The target is the translation elongation factor EFG/EF2 domain-containing protein.

Target sequence: MRPILTPARPSRERARPPTAARARPDYRGPVQQEPSFPPRPLRDVRAVYARQAGCPADFAEITVDFEPGEPGVAFEVHADLRTRDFLAPEELTAYQQAVALGIREELTALEAAHPVAVAAVLRALGIHEVDSHAGAFRHAGRLAVRRALTLAYGPPPRPKRRRPRLGR

Starting minibinder, 81 residues: QEELTEEDKKYLKYIFADAEKKAKEEGYDDPPEMFNLDKKDNNIIVTIYYEGYEGAEEVILNMDEIKEKYKEEEEEEEEEQ

Folding the sequences together gives this model.
């Protein structure tokens, strides 16, 4: 059988013993050396979500700082949160929670392939129309993460169309 | 990153319409899922995300050109209020 390398060495005791640990410095690979998101402070990340032809009926504007932090995702609201428009306390709370949800959704997806250790700090929040709702701020949170990824790692690749038909 | 002014926000629907039109001319006919805006100098950088895609399309628009192109249309809407 040729692919003995494929059976992946049953990890014999010789491969694991302290001798192996002594024989070689522990450079345990990219996992140990891969920087977590964010690789540096990413500040004043602005996301503007809007969707509507004719006039913006669905609008959310946020500014978020992404600070390196403990493993996982922490969400905080800055003590001097700037709001451009009057918002009832209940709406403000709901919008902040929606932003947190959108940020967590994107970062959870990232964690599947990349370490995450971040504190996301909401700095500003604004609406354009009176009919803003929590869904817009959830989308804005998702956009803020995508914007931060662009700042950290460069622009995303051009979109690939899904394959609607064989041979496209 | 610069903040959008209140004047800039009056033109958001035109900004998105023009950005979507430019993306469509490049072959992206699907409806956008989300837009992100970034203002730098007098340009608006529109990043377009599509449902079911990885990646994003980036369109750059000039804010003065947008305002000039749509000034009369925007003024008519204000007068109707």
């Amino acid at each position: 059988m040729r692919p003995i390398l494929t059976p992946a060495r049953p990890s014999r005791e010789r491969a694991r013993p302290p001798t192996a640990a002594r024989a070689r410095p522990d450079y345990r690979g990219p996992v140990q050396q891969e920087p977590s998101f964010p690789p540096r402070p990413l500040r004043d990340v602005r996301a503007v979500y809007a969707r509507q032809a004719g006039c913006p009926a669905d609008f959310a504007e946020i500014t978020v700082d992404f600070e390196p932090g403990e493993p996982g995702v922490a969400f905080e609201v800055h003590a001097d949160l700037r709001t451009r428009d009057f918002l009832a306390p209940e709406e403000l709370t709901a919008y902040q929670q929606a932003v947190a949800l959108g940020i967590r959704e994107e970062l959870t997806a990232l964690e599947a392939a990349h370490p995450v250790a971040v504190a996301a700090v909401l700095r500003a929040l604004g609406i354009h129309e009176v009919d803003s709702h929590a869904g817009a701020f959830r989308h804005a949170g998702r956009l803020a993460v995508r914007r931060a990824l662009t700042l950290a790692y460069g622009p995303p690749p051009r979109p690939k169309r899904r394959r609607p038909r064989l041979g496209r | 990153q610069e903040e959008l002014t209140e004047e800039d926000k009056k033109y958001l629907k035109y900004i998105f319409a023009d950005a979507e039109k430019k993306a469509k001319e490049e072959g992206y006919d699907d409806p956008p899922e989300m837009f992100n805006l970034d203002k730098k100098d007098n340009n608006i950088i529109v990043t377009i995300y599509y449902e079911g895609y990885e990646g994003a399309e980036e369109v750059i628009l000039n804010m003065d050109e947008i305002k000039e192109k749509y000034k009369e249309e925007e003024e008519e809407e204000e007068e109707e209020q």

Every structure and binding call here is a prediction from a modelled interface, not a measurement.

The first variant is A56I, in strand 3 of the binder, where Ala56 shares a backbone hydrogen bond with target Pro157. A56I has essentially no effect on predicted binding. Ile56 rests against target Pro156 and the hydrogen bond disappears, as does the salt bridge from binder Glu26 to target Arg158. The new nonpolar contact may offset these losses. The starting design remains the parent sequence, the best so far and the base for the next variant.

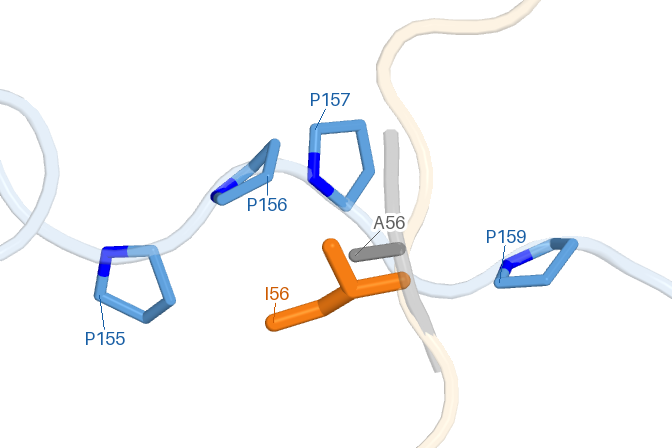
A56I, with the old side chain in gray, the new one in orange, and target Pro155, Pro156, Pro157 and Pro159 in blue. Each close-up shows one of several predicted models, with close polar atoms joined by dashes; a bond that most other predictions lack is treated as absent in the text.

K9Y/N36Q/Y53D changes three regions of the binder. Lys9 in helix 1 pairs with target Glu61 but sits near the like charge of Arg84. Asn36 in strand 1 hydrogen-bonds to the target's Val48 backbone and touches Leu143, while loop residue Tyr53 lies along target Pro159, Lys160 and Arg161. Were the binder to take on these mutations, the predicted result would be a large improvement in binding.

Tyr9 lies against target Phe59 and His128. Gln36 keeps the old contacts and also reaches target Ala47 and Arg147, and Asp53 hydrogen-bonds to the target's Lys160 backbone. Binder Phe35 gains a backbone bond with target Ala50. Relief of charge repulsion and fuller strand pairing are plausible reasons, though no single mutation can be credited. All three enter the parent sequence.

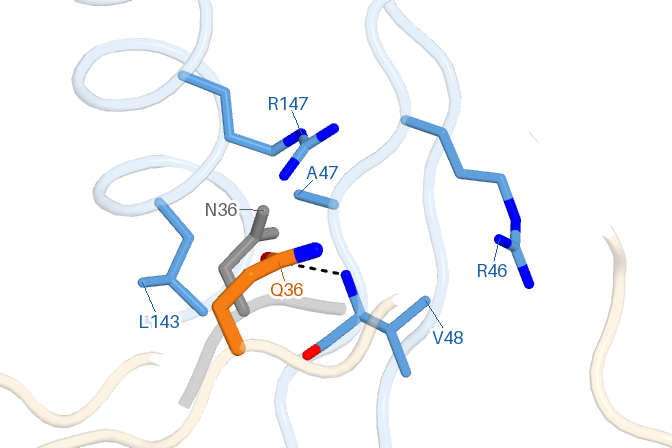
N36Q beside target Arg46, Ala47, Val48, Leu143 and Arg147.

In E33Q/L37F/A56K, the residues replaced are Glu33, which forms a salt bridge with target Arg142; Leu37, which pairs with the target's Val48 backbone and contacts Val48 and Ala50; and Ala56, bonded to target Pro157. This variant probably leaves the binder holding the target far less tightly in the model. No reliable bound arrangement emerges, so new contacts cannot be read. Removing a charge pair or crowding the paired strands with a phenyl ring could be responsible. The parent sequence stands.

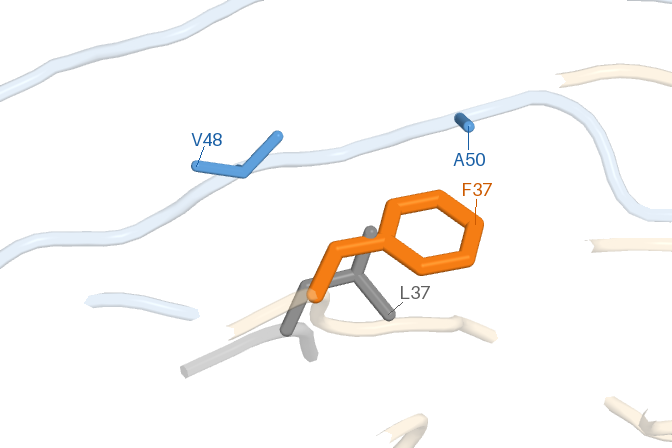
L37F with target Val48 and Ala50.

E25K/M34R/A56K adds three basic side chains. Binder Glu25 has no lasting target contact and Ala56 bonds to target Pro157, while Met34 nestles among target Tyr49, His139, Arg142, Leu143 and Arg146. Introducing these mutations is predicted to lower binding sharply. The binder cannot be placed with confidence. An arginine at position 34 would face two target arginines, making repulsion a reasonable suspect, although the lysines may contribute. None is kept.

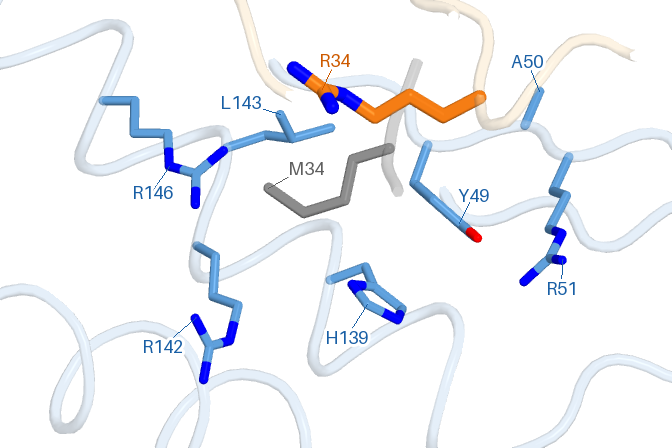
M34R among target Tyr49, His139, Arg142, Leu143 and Arg146.

Q36R/D38S/E51D alters binder Gln36, which touches target Ala47, Val48, Leu143 and Arg147, and binder Asp38, which forms a salt bridge with that same arginine. The binder's Glu51 has no steady partner. The computed binding call is much weakened relative to the parent sequence, and the bound position is uncertain. Removing an acid and adding a base beside target Arg147 may turn attraction into repulsion. The variant is dropped.

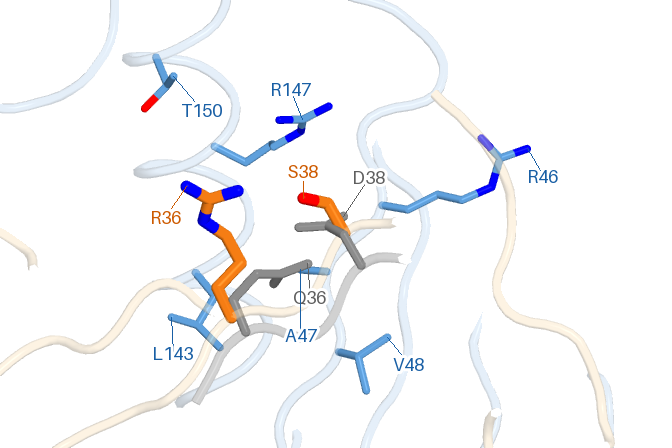
Q36R and D38S near target Ala47, Val48, Leu143 and Arg147.

F35M replaces a strand 1 residue that bonds backbone to backbone with target Ala50 and leans on Arg51. Swapped into the parent sequence, the change impairs predicted binding. Met35 only grazes target Val48, Tyr49, Ala50 and Leu143, without the backbone bond, and binder Phe16 loses target Arg51 and Gln52. In this background the ring may help hold the strands together, so Phe35 stays.

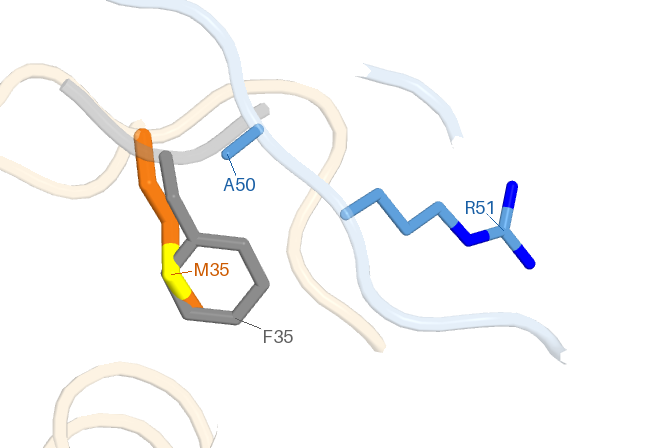
F35M beside target Ala50 and Arg51.

P32I falls in the loop just before strand 1, where Pro32 only brushes target Arg51. P32I greatly weakens predicted binding. Ile32 gains a hydrogen bond to Arg51 through its backbone, but binder Glu6, Lys13 and Phe16 lose contacts with target His128, Gln52 and Arg51, respectively. Proline's restricted backbone may matter more here than any direct contact, and it is retained.

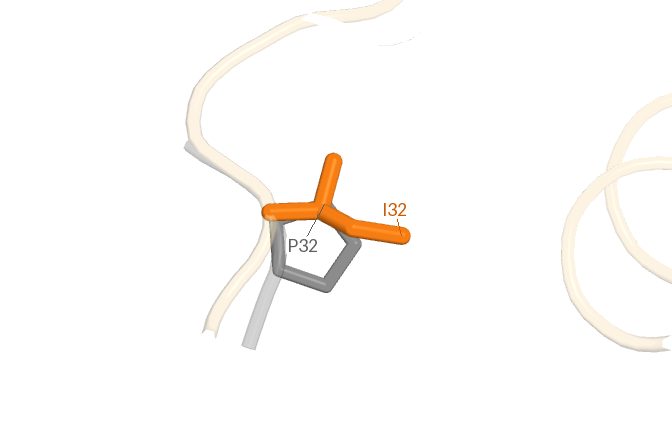
P32I, with no target residue close enough to be drawn.

E2Y/D30W/A56F brings in three aromatics. Binder Glu2 uses its backbone to bond with target Arg46, Asp30 forms a salt bridge with target Arg162, and Ala56 pairs with target Pro157. Were the binder to adopt them, a large loss of binding would be expected. The binder shifts on the target. Tyr2 keeps the backbone bond, but Trp30 moves to target Gln52, and Phe56 trades its hydrogen bond for contact with target Pro155 and Pro156. The added bulk may disturb the fit along the target's proline-rich tail. The parent sequence is unchanged.

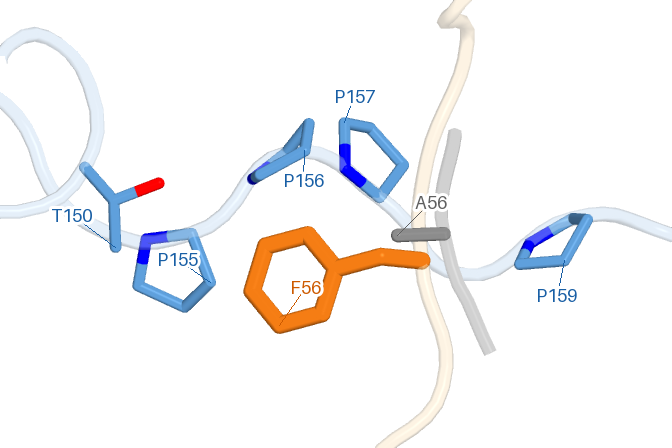
A56F alongside target Thr150, Pro155, Pro156, Pro157 and Pro159.

In E6D/Y28R/D29Y, binder Glu6 starts out hydrogen-bonded to target His128, Tyr28 rests on target Pro159, and Asp29 has no consistent contact. The variant probably binds far less tightly, by prediction. Asp6 holds no steady contact, Arg28 sits near the like charge of target Lys160, and Tyr29 just reaches target Arg163. A more positive loop probably suits this basic tail poorly, though the shorter acid at position 6 may also cost something. Nothing is carried forward.

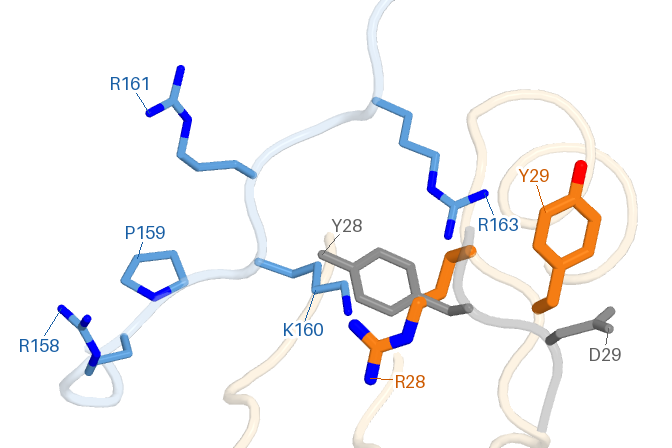
Y28R and D29Y by target Arg158, Pro159, Lys160, Arg161 and Arg163.

E6Q/F16M/E33A changes Glu6, the partner of target His128; Phe16 in helix 1, which covers target Ala50, Arg51 and Gln52; and Glu33, the partner of target Arg142. Introducing the set is expected to lower binding. Gln6 has no stable contact, Met16 keeps only Ala50, and Ala33 cannot form the salt bridge. Binder Glu57 also loses its bridge to target Arg158. The cost may be spread over these losses, and the variant is set aside.

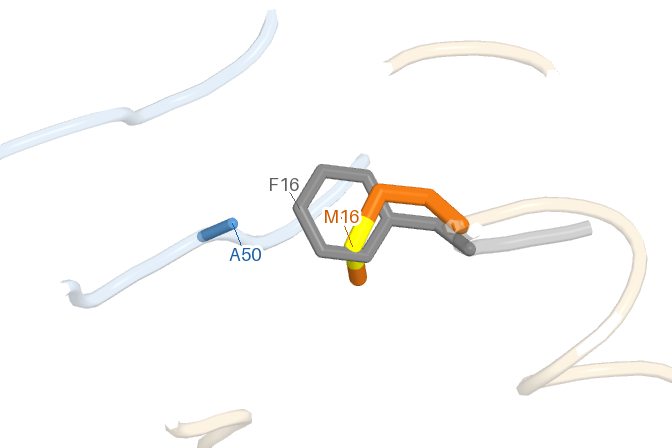
F16M near target Ala50, with the old binder laid onto the new pose.

F16P puts a proline in helix 1, in place of the ring that touches target Ala50, Arg51 and Gln52. Swapped into the parent sequence, it boosts predicted binding. Pro16 still contacts Ala50 and Arg51. Binder Tyr9 gains a hydrogen bond to target Glu61 and contact with Arg84, and binder Leu12 meets target Phe59, although the bond from Glu6 to target His128 goes. Proline usually disrupts a helix, but here a local distortion may seat the preceding turns better. F16P joins the parent sequence.

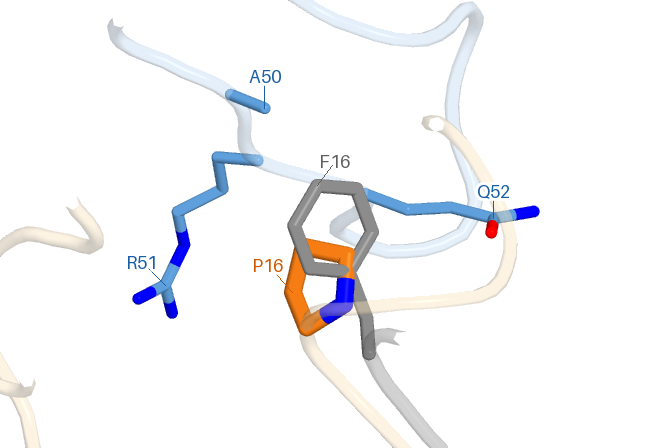
F16P against target Ala50, Arg51 and Gln52.

L4W/P16S/D30E replaces Pro16, on target Ala50 and Arg51, and two lightly engaged loop residues: Leu4, near target Arg46 and Val48, and Asp30, now near target Pro159. The combination weakens predicted binding. Ser16 keeps Arg51 and bonds to the target's Gln52 backbone but gives up Ala50, while Trp4 and Glu30 make only glancing contacts. Binder Tyr9 loses a hydrogen bond to target Arg84. Serine may fail to reproduce the helix shape set by proline, but its effect is not isolated. The parent sequence holds.

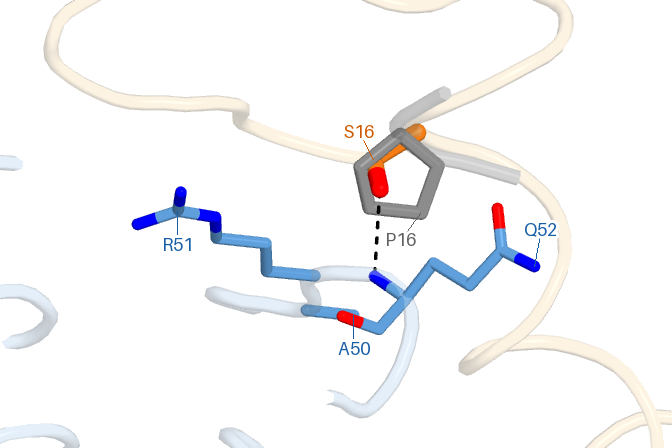
P16S with target Ala50, Arg51 and Gln52.

F35M returns in the Pro16 background, where Phe35 has its backbone bond to target Ala50 but no longer leans on Arg51. Were the binder to take it on, the predicted result would be no real change in binding. Met35 preserves the backbone bond this time, and binder Gln36 adds a bond to the target's Arg46 backbone. The two F35M variants together suggest that strand pairing matters more than the ring itself. With no clear gain, Phe35 stays.

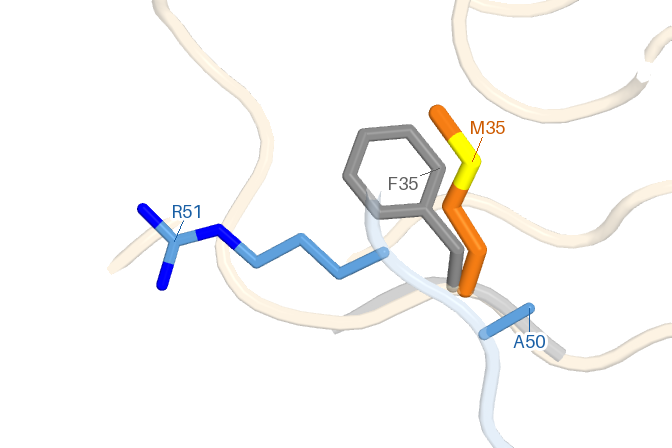
F35M next to target Ala50 and Arg51.

P16V/A56L/E58Q alters Pro16, on target Ala50 and Arg51; Ala56, bonded to target Pro157; and Glu58, which has no regular partner. It probably leaves the modelled binder much more loosely bound. The binder changes position, with Val16 touching target Gln52 and Leu56 touching target Pro156 in place of the old contacts. Binder Tyr28 lets go of target Arg161. Since isoleucine at position 56 is tolerated in the starting design, loss of the proline is a plausible cause, though the backgrounds differ. The variant is discarded.

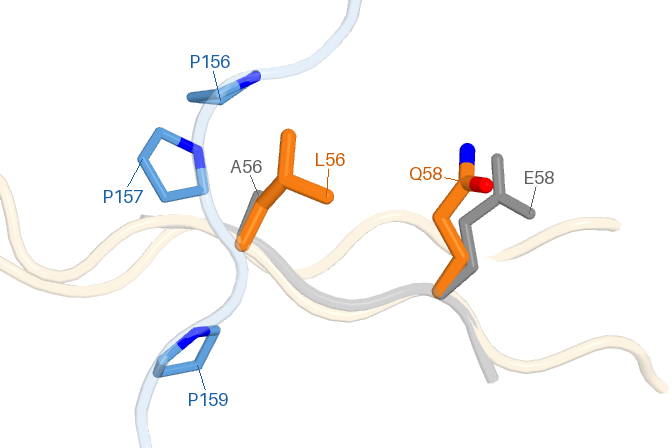
A56L and E58Q near target Pro156, Pro157 and Pro159.

E3P/L4E/L12A acts near the binder's N terminus. Glu3 lies close to the like charge of target Glu61, Leu4 skims target Arg46 and Val48, and Leu12 contacts target Phe59. Introducing these mutations is predicted to lower binding greatly. Pro3 touches target Ala124, Glu4 forms a salt bridge with target Arg46, and Ala12 still meets Phe59. However, binder Glu2 loses its bond to Arg46, and Tyr9 loses its bonds to target Glu61 and Arg84. The rearrangement appears to cost more than the new charge pair returns, and it is not kept.

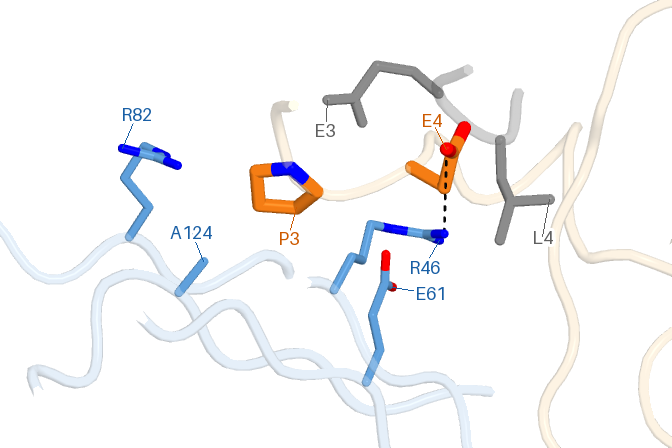
E3P and L4E with target Arg46, Glu61, Arg82 and Ala124, the old binder laid onto the new pose.

P32I is now made in the Pro16 background, where Pro32 has no persistent target contact. The predicted binding call is weakened relative to the parent sequence. Ile32 has no persistent contact either, so direct interactions do not explain the result. Elsewhere new salt bridges form, but binder Gly27 loses its backbone bond with target Arg162 and Tyr9 its bond to target Arg84. Both P32I variants fit a role for proline in shaping the loop, and Pro32 remains.

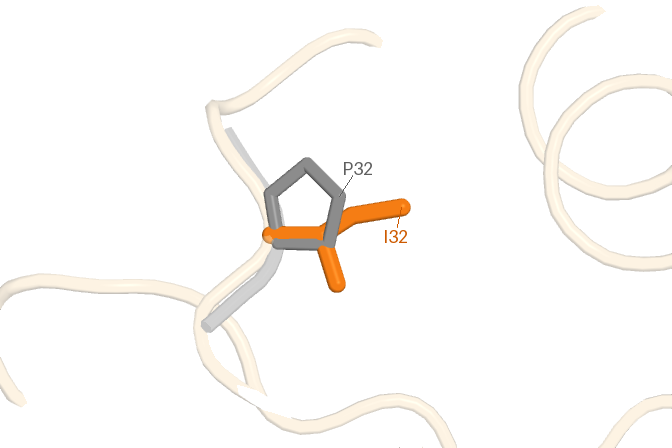
P32I in the binder loop, with no target residue near enough to show.

E2Q removes the charge from a residue whose backbone bonds to target Arg46. Swapped into the parent sequence, the change does not appreciably alter predicted binding. Gln2 makes the same bond, which presumably does not need an acidic side chain, though binder Tyr28 loses its hydrogen bond to target Arg161. The parent sequence keeps Glu2.

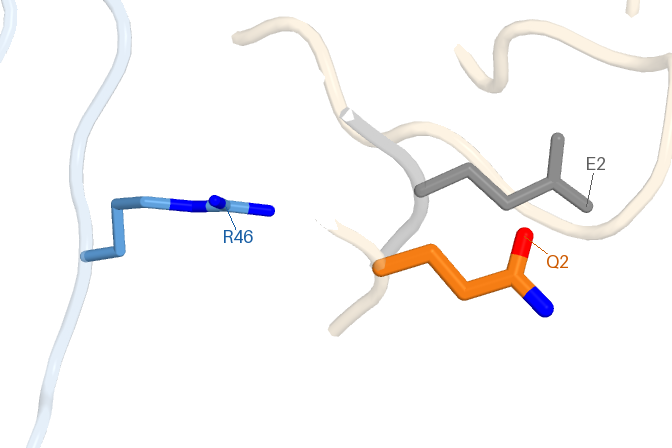
E2Q beside target Arg46.

M34T/F35Y/E57M replaces Met34, set among target His139, Arg142, Leu143 and Arg146; Phe35, paired with target Ala50; and Glu57, which bridges to target Arg158 and touches Pro159. The variant is predicted to bind far less tightly. Thr34 reaches only target Tyr49 and Leu143. Tyr35 keeps the backbone bond and adds contact with target Ala50 and Gln52, while Met57 keeps Pro159 without the salt bridge. Reduced coverage of the target helix and the missing charge pair are likely costs, though they cannot be separated. The variant is not adopted.

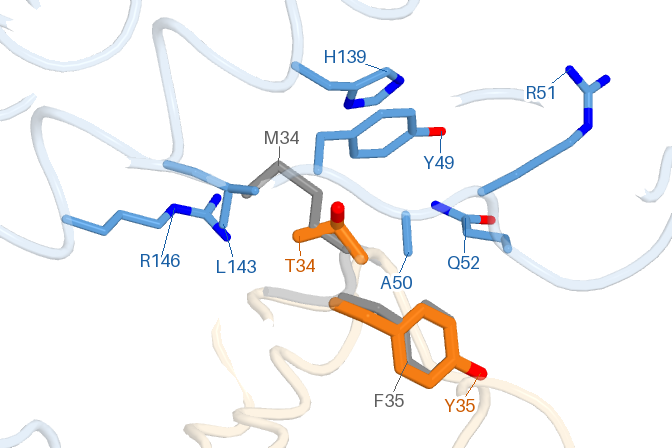
F35Y and M34T among target Tyr49, Ala50, Gln52, His139, Leu143 and Arg146.

The best design overall is K9Y/F16P/N36Q/Y53D. It is predicted to bind far better than the start, and its interface is modelled with confidence.

Final sequence: QEELTEEDYKYLKYIPADAEKKAKEEGYDDPPEMFQLDKKDNNIIVTIYYEGDEGAEEVILNMDEIKEKYKEEEEEEEEEQ

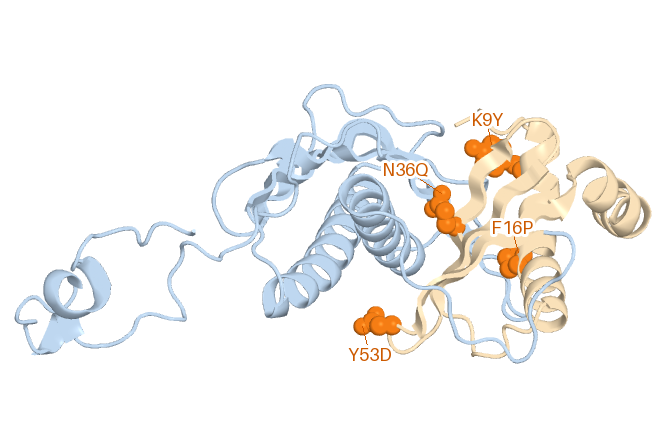
The whole final complex, with the target in pale blue, the binder in pale orange and the side chains of K9Y/F16P/N36Q/Y53D as orange spheres.

The predictions favor a binder whose strand 1 pairs with the target strand, through the backbones of positions 35 and 37 at target Ala50 and Val48. Position 35 accepts phenylalanine or methionine where that pairing survives. The same binder strand meets the target helix with a long nonpolar Met34 and a neutral, hydrogen-bonding Gln36, flanked by acids at 33 and 38 for target Arg142 and Arg147. In helix 1, they favor a polar aromatic at 9 near target Glu61, Arg84 and His128, leucine at 12 against target Phe59, and proline at 16. Along the target's basic, proline-rich tail, the favored binder offers tyrosines at 28 and 50, acids at 53 and 57, and backbone bonds from Gly27 and Ala56.

The predictions disfavor replacing binder Pro32, despite its scant contact, and show no benefit from extra bulk at 56. On the evidence of combined mutations only, they also disfavor replacing Pro16, shortening Met34, removing the acids that pair with target arginines, and placing positive charge at binder positions 28, 34 or 36.